Biochemist: The target is a pentapeptide repeat-containing protein from Bradymonadaceae, possibly just one domain of it, and the binder is an antibody Fv.

Target: MDLPVFEGEVYERQDFSNGQSIGGEPYFRGEFYTCTFRDCDFNAADLSGVSFSDCTFEGCNLSVAKLDGTRLQDVYFKNCKLVGVDFSICGDFAFSVKFEQSNLHLASFWSKVMKRTQFIDCELIETNFTESDLSRSTFKDCDLSQAIFASTNLERADFRSARNFAIDPASNRVKKAKFSSTELAGLLYQFDLEIE

Starting design: VH: QVQLVQSGAEVKKPGASVKVSCKASGYILELSIVGWFRQAPGQGLEWIGDILDLIGYTNYNEIFKGKATMTADTSTNTAYMELSSLRSEDTAVYYCSRDNGAIGYDYWGQGTLVTVSS VL: DIQMTQRPDSLSASVGDRVTMSCKSSQSLSSSSDLPPQLTWYQQKPGQPPKLLIYWASSRASGVPDRFSGSGSGTDFTFTISSLQPEDIATYYCQNSYRYPYTFGQGTKVEIK

In silico complex, binder last:
Amino acid sequence: MDLPVFEGEVYERQDFSNGQSIGGEPYFRGEFYTCTFRDCDFNAADLSGVSFSDCTFEGCNLSVAKLDGTRLQDVYFKNCKLVGVDFSICGDFAFSVKFEQSNLHLASFWSKVMKRTQFIDCELIETNFTESDLSRSTFKDCDLSQAIFASTNLERADFRSARNFAIDPASNRVKKAKFSSTELAGLLYQFDLEIE
Amino acid sequence: QVQLVQSGAEVKKPGASVKVSCKASGYILELSIVGWFRQAPGQGLEWIGDILDLIGYTNYNEIFKGKATMTADTSTNTAYMELSSLRSEDTAVYYCSRDNGAIGYDYWGQGTLVTVSS
Amino acid sequence: DIQMTQRPDSLSASVGDRVTMSCKSSQSLSSSSDLPPQLTWYQQKPGQPPKLLIYWASSRASGVPDRFSGSGSGTDFTFTISSLQPEDIATYYCQNSYRYPYTFGQGTKVEIK
Repeated sequence: MDLPVFEGEVYERQDFSNGQSIGGEPYFRGEFYTCTFRDCDFNAADLSGVSFSDCTFEGCNLSVAKLDGTRLQDVYFKNCKLVGVDFSICGDFAFSVKFEQSNLHLASFWSKVMKRTQFIDCELIETNFTESDLSRSTFKDCDLSQAIFASTNLERADFRSARNFAIDPASNRVKKAKFSSTELAGLLYQFDLEIE
Repeated sequence: QVQLVQSGAEVKKPGASVKVSCKASGYILELSIVGWFRQAPGQGLEWIGDILDLIGYTNYNEIFKGKATMTADTSTNTAYMELSSLRSEDTAVYYCSRDNGAIGYDYWGQGTLVTVSS
Repeated sequence: DIQMTQRPDSLSASVGDRVTMSCKSSQSLSSSSDLPPQLTWYQQKPGQPPKLLIYWASSRASGVPDRFSGSGSGTDFTFTISSLQPEDIATYYCQNSYRYPYTFGQGTKVEIK
């Protein structure tokens, strides 16, 4: 519990992919409050046990970063690369994230409680949402090609501007979920229809 | 110091295949996205695809699906791109590059000329 | 696919001249006006691989001289060399780095008079 505390800091163009630390620490560790990381490289960084609250990542590469027990509370990812990131192993307490213009290819939210989560203009290709709670979440202008929705709570979720999804209504909770009339084929993929 | 060194020029007949290598030093290749590009003589660049080997991620430009196959070998820190069923229009310089995510393709190999002659 | 169109195809200028070229995309390269456009500029000298100069339309990569700059928004982008140097003879490419497939402009070749 004796993590260093950093508040209100802005970190620009830092390379954390090589184990670089902050504040004289032996490795990247701390509790970060209201901090901004801009143009930083977290590729494959070990962020295990780190805490981020009310933080923004802008233009960062976090692909394959390790998030074992990492706390993400009101964290905003803008224009980030998050390829292959496993969010399912993040701490559950007050988990809250928002993604905009971010690449989440092969990211996992397996069994994550994420009600009212916003995804805006994201690449959600092959992203795993199995057993997650995304009720009331929004997928605005997102590409959901091959995204996995299995036993997923999508009640009242908004897919009206989402593309390329395949969601079996019989195996997911879709009560009052919103869809565009021009993209309904994604609800019928299991029937292998020819749709014109 | 990040460096990408590609295999040497190749001359092939139509219908053959070629495998271009891209050896990385100064970083662990499997942990970063490697992009592959084509540049035909006197023309601009075309993106072939990206590979992130650690998690089995590949993303191909649709025009290269079935034509190009990207792989990597972690024991030698080397990425590979194989082109099949070569045709004369496949004559080009092929590049590998590291994608820095936030900045883009910041380090490039020296290029590999593949010539397909009938 | 996002088409990228550069103008002019080639230009000639004297050492010390201000050089400007344009790149137009077939659609916006960002989700909102609050986010930088995902447009990248490369320099490629003959026989060499491309070199990244500008990312996010206007951000200069590390080690790139400040005579190189980029600007623009929406679908219209500009690359400028404020004072052309002999070593700047190259072809310059813009790249859509917003959505797959990544696509490039056809290039602008810069020559010394």

Where does the antibody sit?

Structural biologist: Across a patch of loops and strands. The heavy chain (HC) covers a hydrophobic area around target Val64 and Val83, while the light chain (LC) faces polar residues such as Glu100, Gln101 and Asp121. Numbering runs sequentially along each chain, without an antibody scheme. All structures and binding outcomes here are computed predictions, not measurements. Each mutant is compared with the reference, the best design so far.

Biochemist: What does LC L35E do?

Structural biologist: It comes out far behind in the prediction. Leu35, in CDR-L1, rests against target Lys78, Glu100 and Gln101, whereas the mutant has no reliable placement. Glutamate probably sacrifices nonpolar contact and repels Glu100.

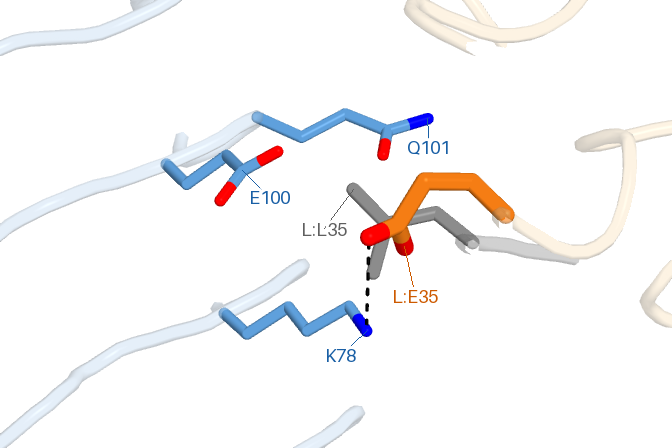
LC L35E beside target Lys78, Glu100 and Gln101, with the old side chain gray, the new one orange and target residues blue. Each close-up shows one of several predicted models, with close polar atoms joined by dashes; a bond that most other predictions lack is treated as absent in the text.

Biochemist: And LC R60A, in CDR-L2?

Structural biologist: Predicted binding is essentially unchanged, so the reference stays. This position hydrogen-bonds to target Arg13 through its backbone, which alanine does too.

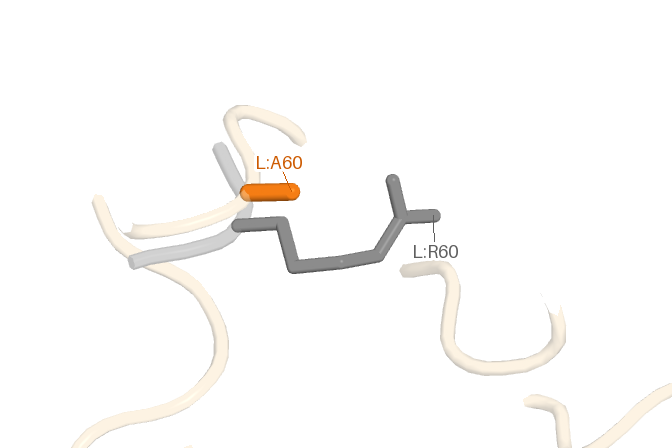
LC R60A, with no target residue near enough to be drawn.

Biochemist: How does LC S31I fare?

Structural biologist: It is predicted to bind far worse, with no trustworthy pose. Ser31, in CDR-L1, hydrogen-bonds to target Glu100 and Gln101 and lies against Asp121. Isoleucine lacks the hydroxyl and probably crowds this polar spot.

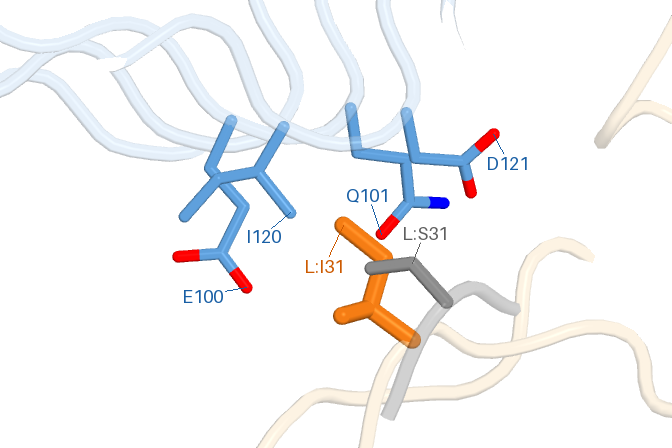
LC S31I with target Glu100, Gln101, Ile120 and Asp121.

Biochemist: What about LC Y98H, in CDR-L3?

Structural biologist: That mutant falls behind in the prediction. Tyr98 leans on target Gln101 and Asp121 and hydrogen-bonds to the latter. Histidine keeps only the Gln101 contact, perhaps because it is too short to reach the carboxylate.

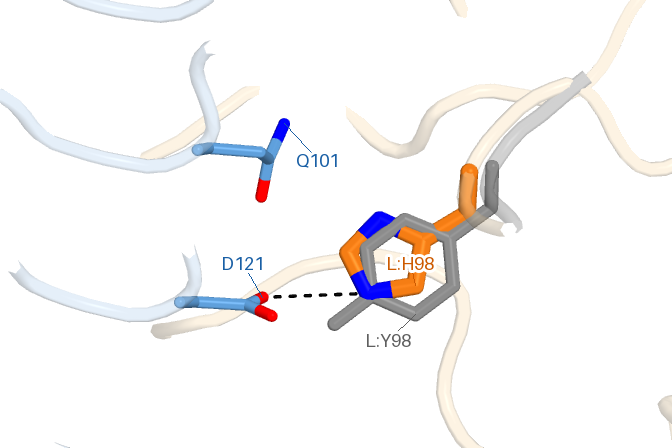
LC Y98H with target Gln101 and Asp121.

Biochemist: Suppose the edit is LC S31R?

Structural biologist: Predicted binding is much worse. Serine's hydrogen bonds give way to an uncertain pose. Arginine might seem suited to the target's nearby acids, but together with isoleucine it suggests that size matters more here than charge.

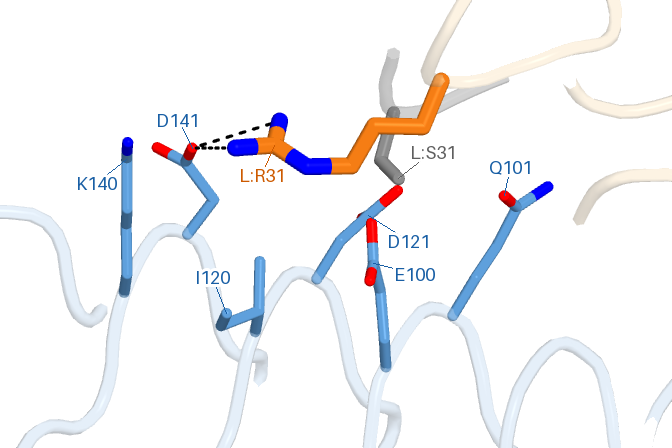
LC S31R with target residues including Glu100, Gln101, Asp121 and Asp141.

Biochemist: And LC Y98S?

Structural biologist: It is predicted to bind worse. Serine makes no lasting target contact, and LC Ser31 loses its Glu100 and Asp121 contacts and its backbone bond to Gln101, though it now rests against Gln101. A hydroxyl apparently needs tyrosine's ring and reach here.

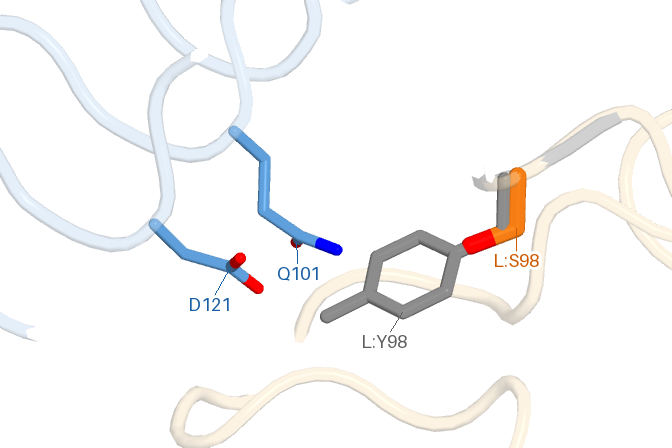
LC Y98S with target Gln101 and Asp121.

Biochemist: What happens with HC L52W?

Structural biologist: The prediction puts it far behind. Leu52, in CDR-H2, sits against target Val83, but the tryptophan mutant cannot be placed with confidence. The indole is presumably too bulky.

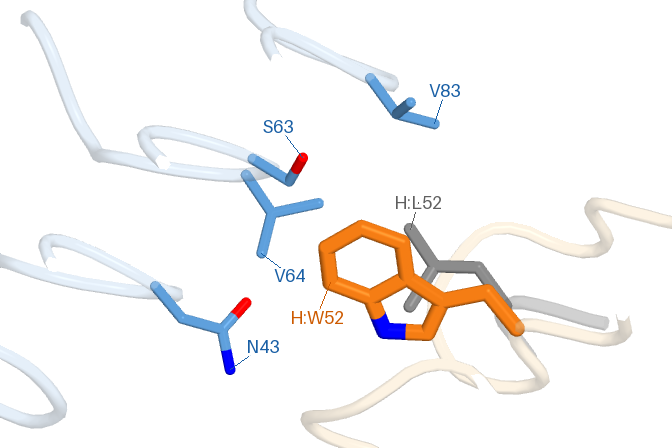
HC L52W with target Asn43, Ser63, Val64 and Val83.

Biochemist: How about LC Q38E, in CDR-L1?

Structural biologist: It is predicted to bind much worse. Gln38 hydrogen-bonds to target Asn79, and the mutant has no dependable pose. Glutamate has nearly the same shape, so the likely cost is losing a donor and adding a charge.

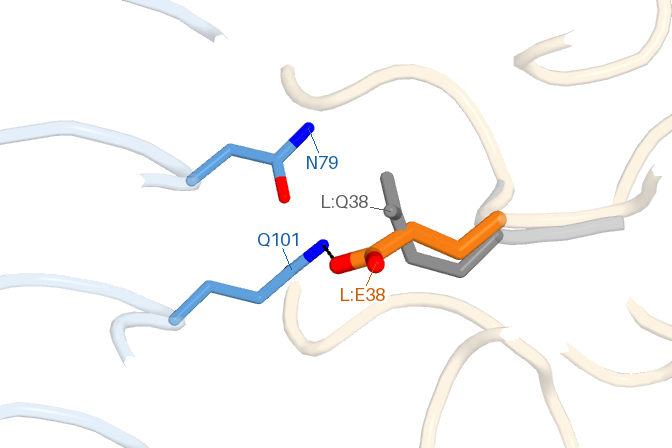
LC Q38E with target Asn79 and Gln101.

Biochemist: What does HC G101W do in CDR-H3?

Structural biologist: It comes out behind in the prediction. Gly101 only grazes target Asn61 and Lys81, while tryptophan lies against Asp39 and Asp41. Added contact need not help, and a large hydrophobic ring may be poor company for carboxylates.

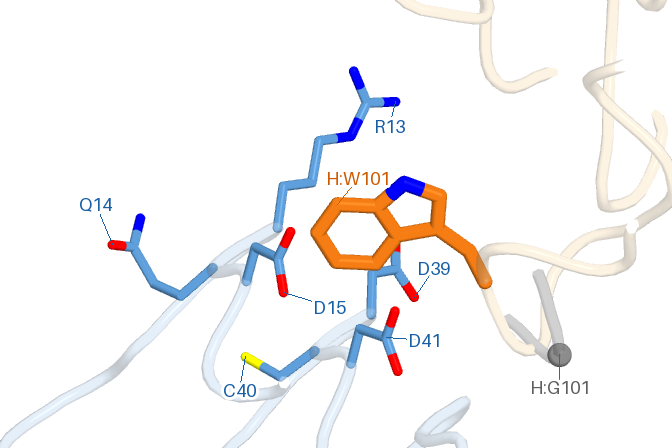
HC G101W with target residues including Asp39, Cys40 and Asp41, the old binder laid onto the new pose.

Biochemist: And HC L52T/LC Y100D together?

Structural biologist: The pair is predicted to bind far worse, without a credible pose. Threonine offers target Val83 less nonpolar surface. In CDR-L3, Tyr100 hydrogen-bonds to target Asn103 and contacts His105 and Glu123, which aspartate might repel. Either edit, or both, could be responsible.

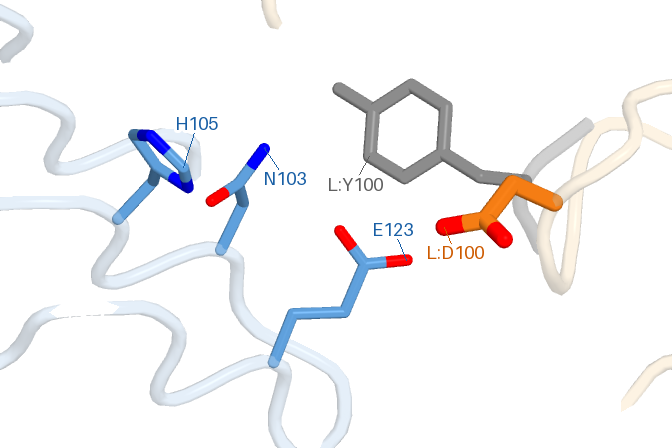
LC Y100D with target Asn103, His105 and Glu123.

Biochemist: What about LC S30G, in CDR-L1?

Structural biologist: It comes out ahead in the prediction and becomes the reference. Ser30 only brushes target Gln101 and Asp121, and glycine just Gln101. Neighboring LC Ser31 trades side-chain hydrogen bonds with Glu100 and Gln101 for one with Asp121, while LC Asp34 comes unfavorably close to Glu100. Glycine may let the loop settle differently, but these contacts don't clearly explain the gain.

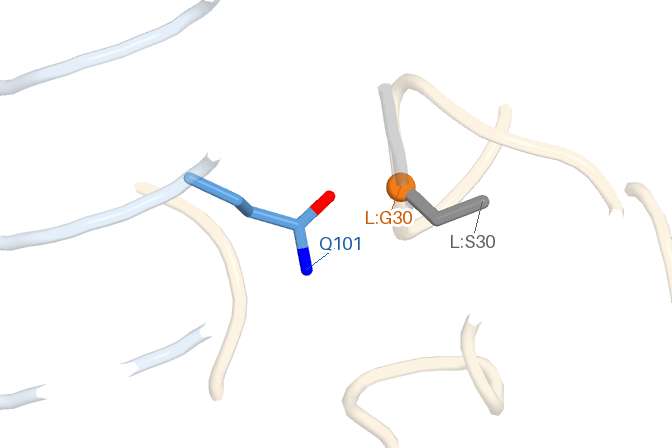
LC S30G with target Gln101.

Biochemist: How does HC L31K/D99L do?

Structural biologist: It lands far behind in the prediction, with no reliable pose. Leu31, in CDR-H1, touches target Ala44 and bonds to Asn43 through its backbone. Asp99, in CDR-H3, forms a salt bridge with target Lys81, which leucine cannot. Losing that is a plausible cause, but the edits aren't separated.

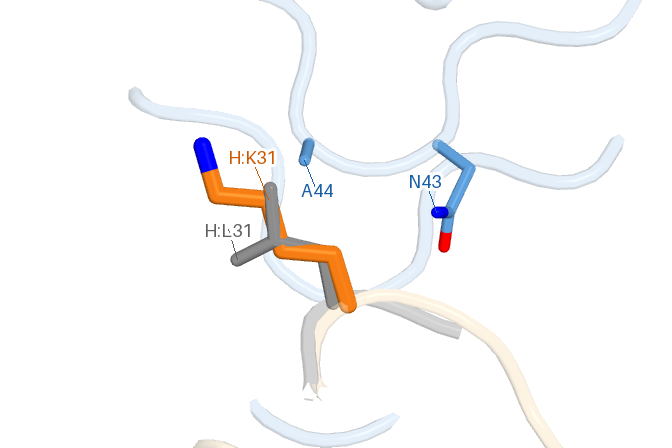
HC L31K with target Asn43 and Ala44.

Biochemist: And LC Y100F?

Structural biologist: This mutant is predicted to bind better and is carried forward. In the current reference, Tyr100 merely skims target Glu123, and phenylalanine merely skims Asn103, so the hydroxyl seems dispensable. LC Asp34 also no longer sits close to target Glu100, which may relieve repulsion.

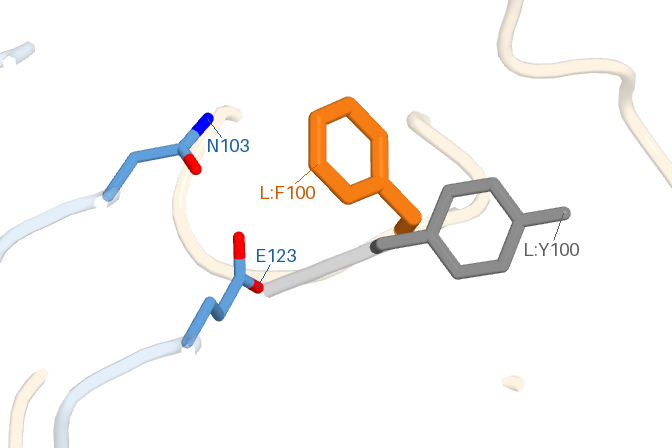
LC Y100F with target Asn103 and Glu123.

Biochemist: What comes of HC I55M, in CDR-H2?

Structural biologist: Predicted binding is worse. Ile55 nestles against target Val64, Val83 and Leu106. Methionine keeps Val64 but exchanges the others for Gly84. A flexible, unbranched chain may fit less snugly, though the contacts alone don't establish that.

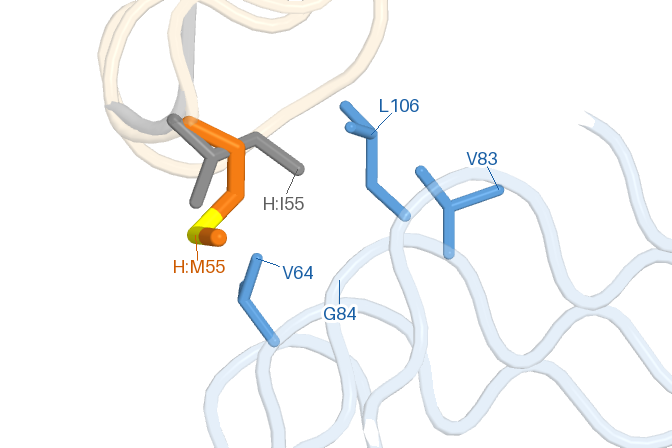
HC I55M with target Val64, Val83, Gly84 and Leu106.

Biochemist: And LC P36N, in CDR-L1?

Structural biologist: It is predicted to bind far worse. Pro36 hardly reaches target Gln101, and asparagine adds a hydrogen bond to Glu58. But LC Ser31 loses Asp121 and LC Leu35 loses target Lys78, suggesting that proline holds the loop in shape.

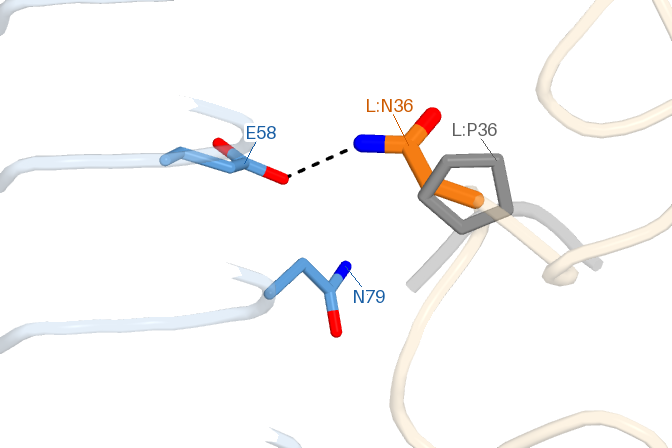
LC P36N with target Glu58 and Asn79.

Biochemist: What about HC I55V/LC W56N?

Structural biologist: The pair comes out ahead in the prediction and becomes the reference. Valine touches target Val64 and Gly84, as methionine does, so that contact shift cannot by itself explain either outcome. In CDR-L2, Trp56 lies against target Asp39 and Gly59, whereas asparagine only grazes Asp39 and Asn79. LC Leu35 also loses contact with target Glu100. Keeping a branched side chain or removing a bulky ring might help, but neither edit can be credited alone.

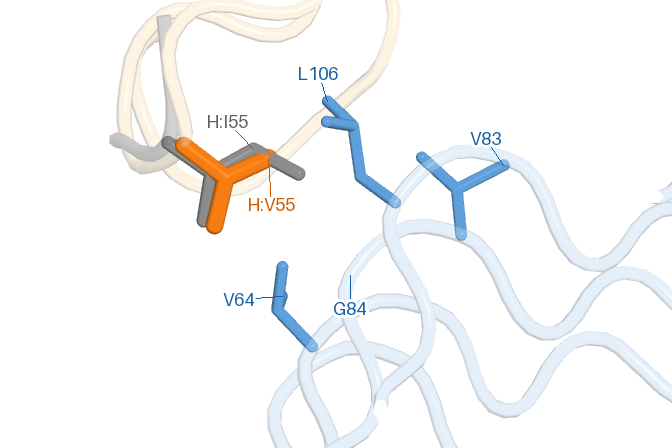
HC I55V with target Val64, Val83, Gly84 and Leu106.

Biochemist: How does HC D99T compare?

Structural biologist: It is predicted to bind worse. The salt bridge to target Lys81 becomes a hydrogen bond, and the HC Gly101 backbone also bonds to that lysine. Neutral partners apparently don't make up for the charge.

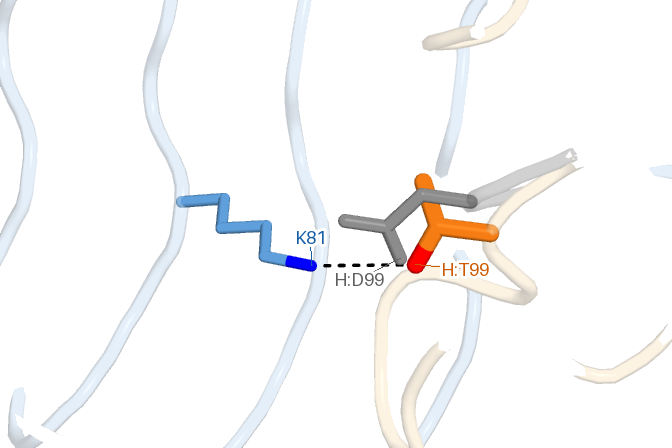
HC D99T with target Lys81.

Biochemist: Which design is best overall?

Structural biologist: The one carrying HC I55V and LC S30G/W56N/Y100F. It is predicted to bind far better than the starting design, with a confidently modelled interface.

Final design: VH: QVQLVQSGAEVKKPGASVKVSCKASGYILELSIVGWFRQAPGQGLEWIGDILDLVGYTNYNEIFKGKATMTADTSTNTAYMELSSLRSEDTAVYYCSRDNGAIGYDYWGQGTLVTVSS VL: DIQMTQRPDSLSASVGDRVTMSCKSSQSLGSSSDLPPQLTWYQQKPGQPPKLLIYNASSRASGVPDRFSGSGSGTDFTFTISSLQPEDIATYYCQNSYRFPYTFGQGTKVEIK

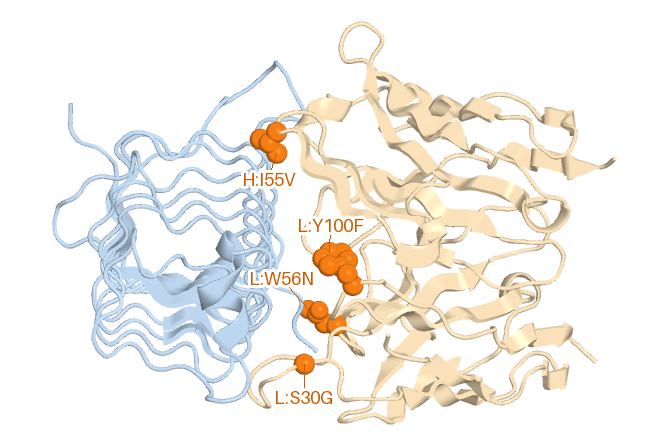
The whole final complex, with the target pale blue, the binder pale orange and side chains that differ from the start as orange spheres.

Biochemist: So what does this target want from a binder?

Structural biologist: The predictions favor moderately sized aliphatic residues at HC 52 and 55, against target Val64 and its neighbors, and an acid at HC 99 for Lys81. HC Leu54 and Tyr57 also cover the hydrophobic patch, and HC Leu31 and Ser32 hold target Asn43, though none of these is varied alone.

On the polar side, they favor a small hydrogen-bonding residue at LC 31 and tyrosine at LC 98, both meeting target Gln101 and Asp121. They also favor leucine at LC 35 beside Lys78 and a neutral amide at LC 38 for Asn79. Proline at LC 36, glycine at LC 30 and phenylalanine at LC 100 are preferred despite little direct contact.

They disfavor bulk at LC 31, tryptophan at HC 52 or 101, methionine at HC 55, acids at LC 35 or 38, and trading the salt bridge or the loop's proline for hydrogen bonds.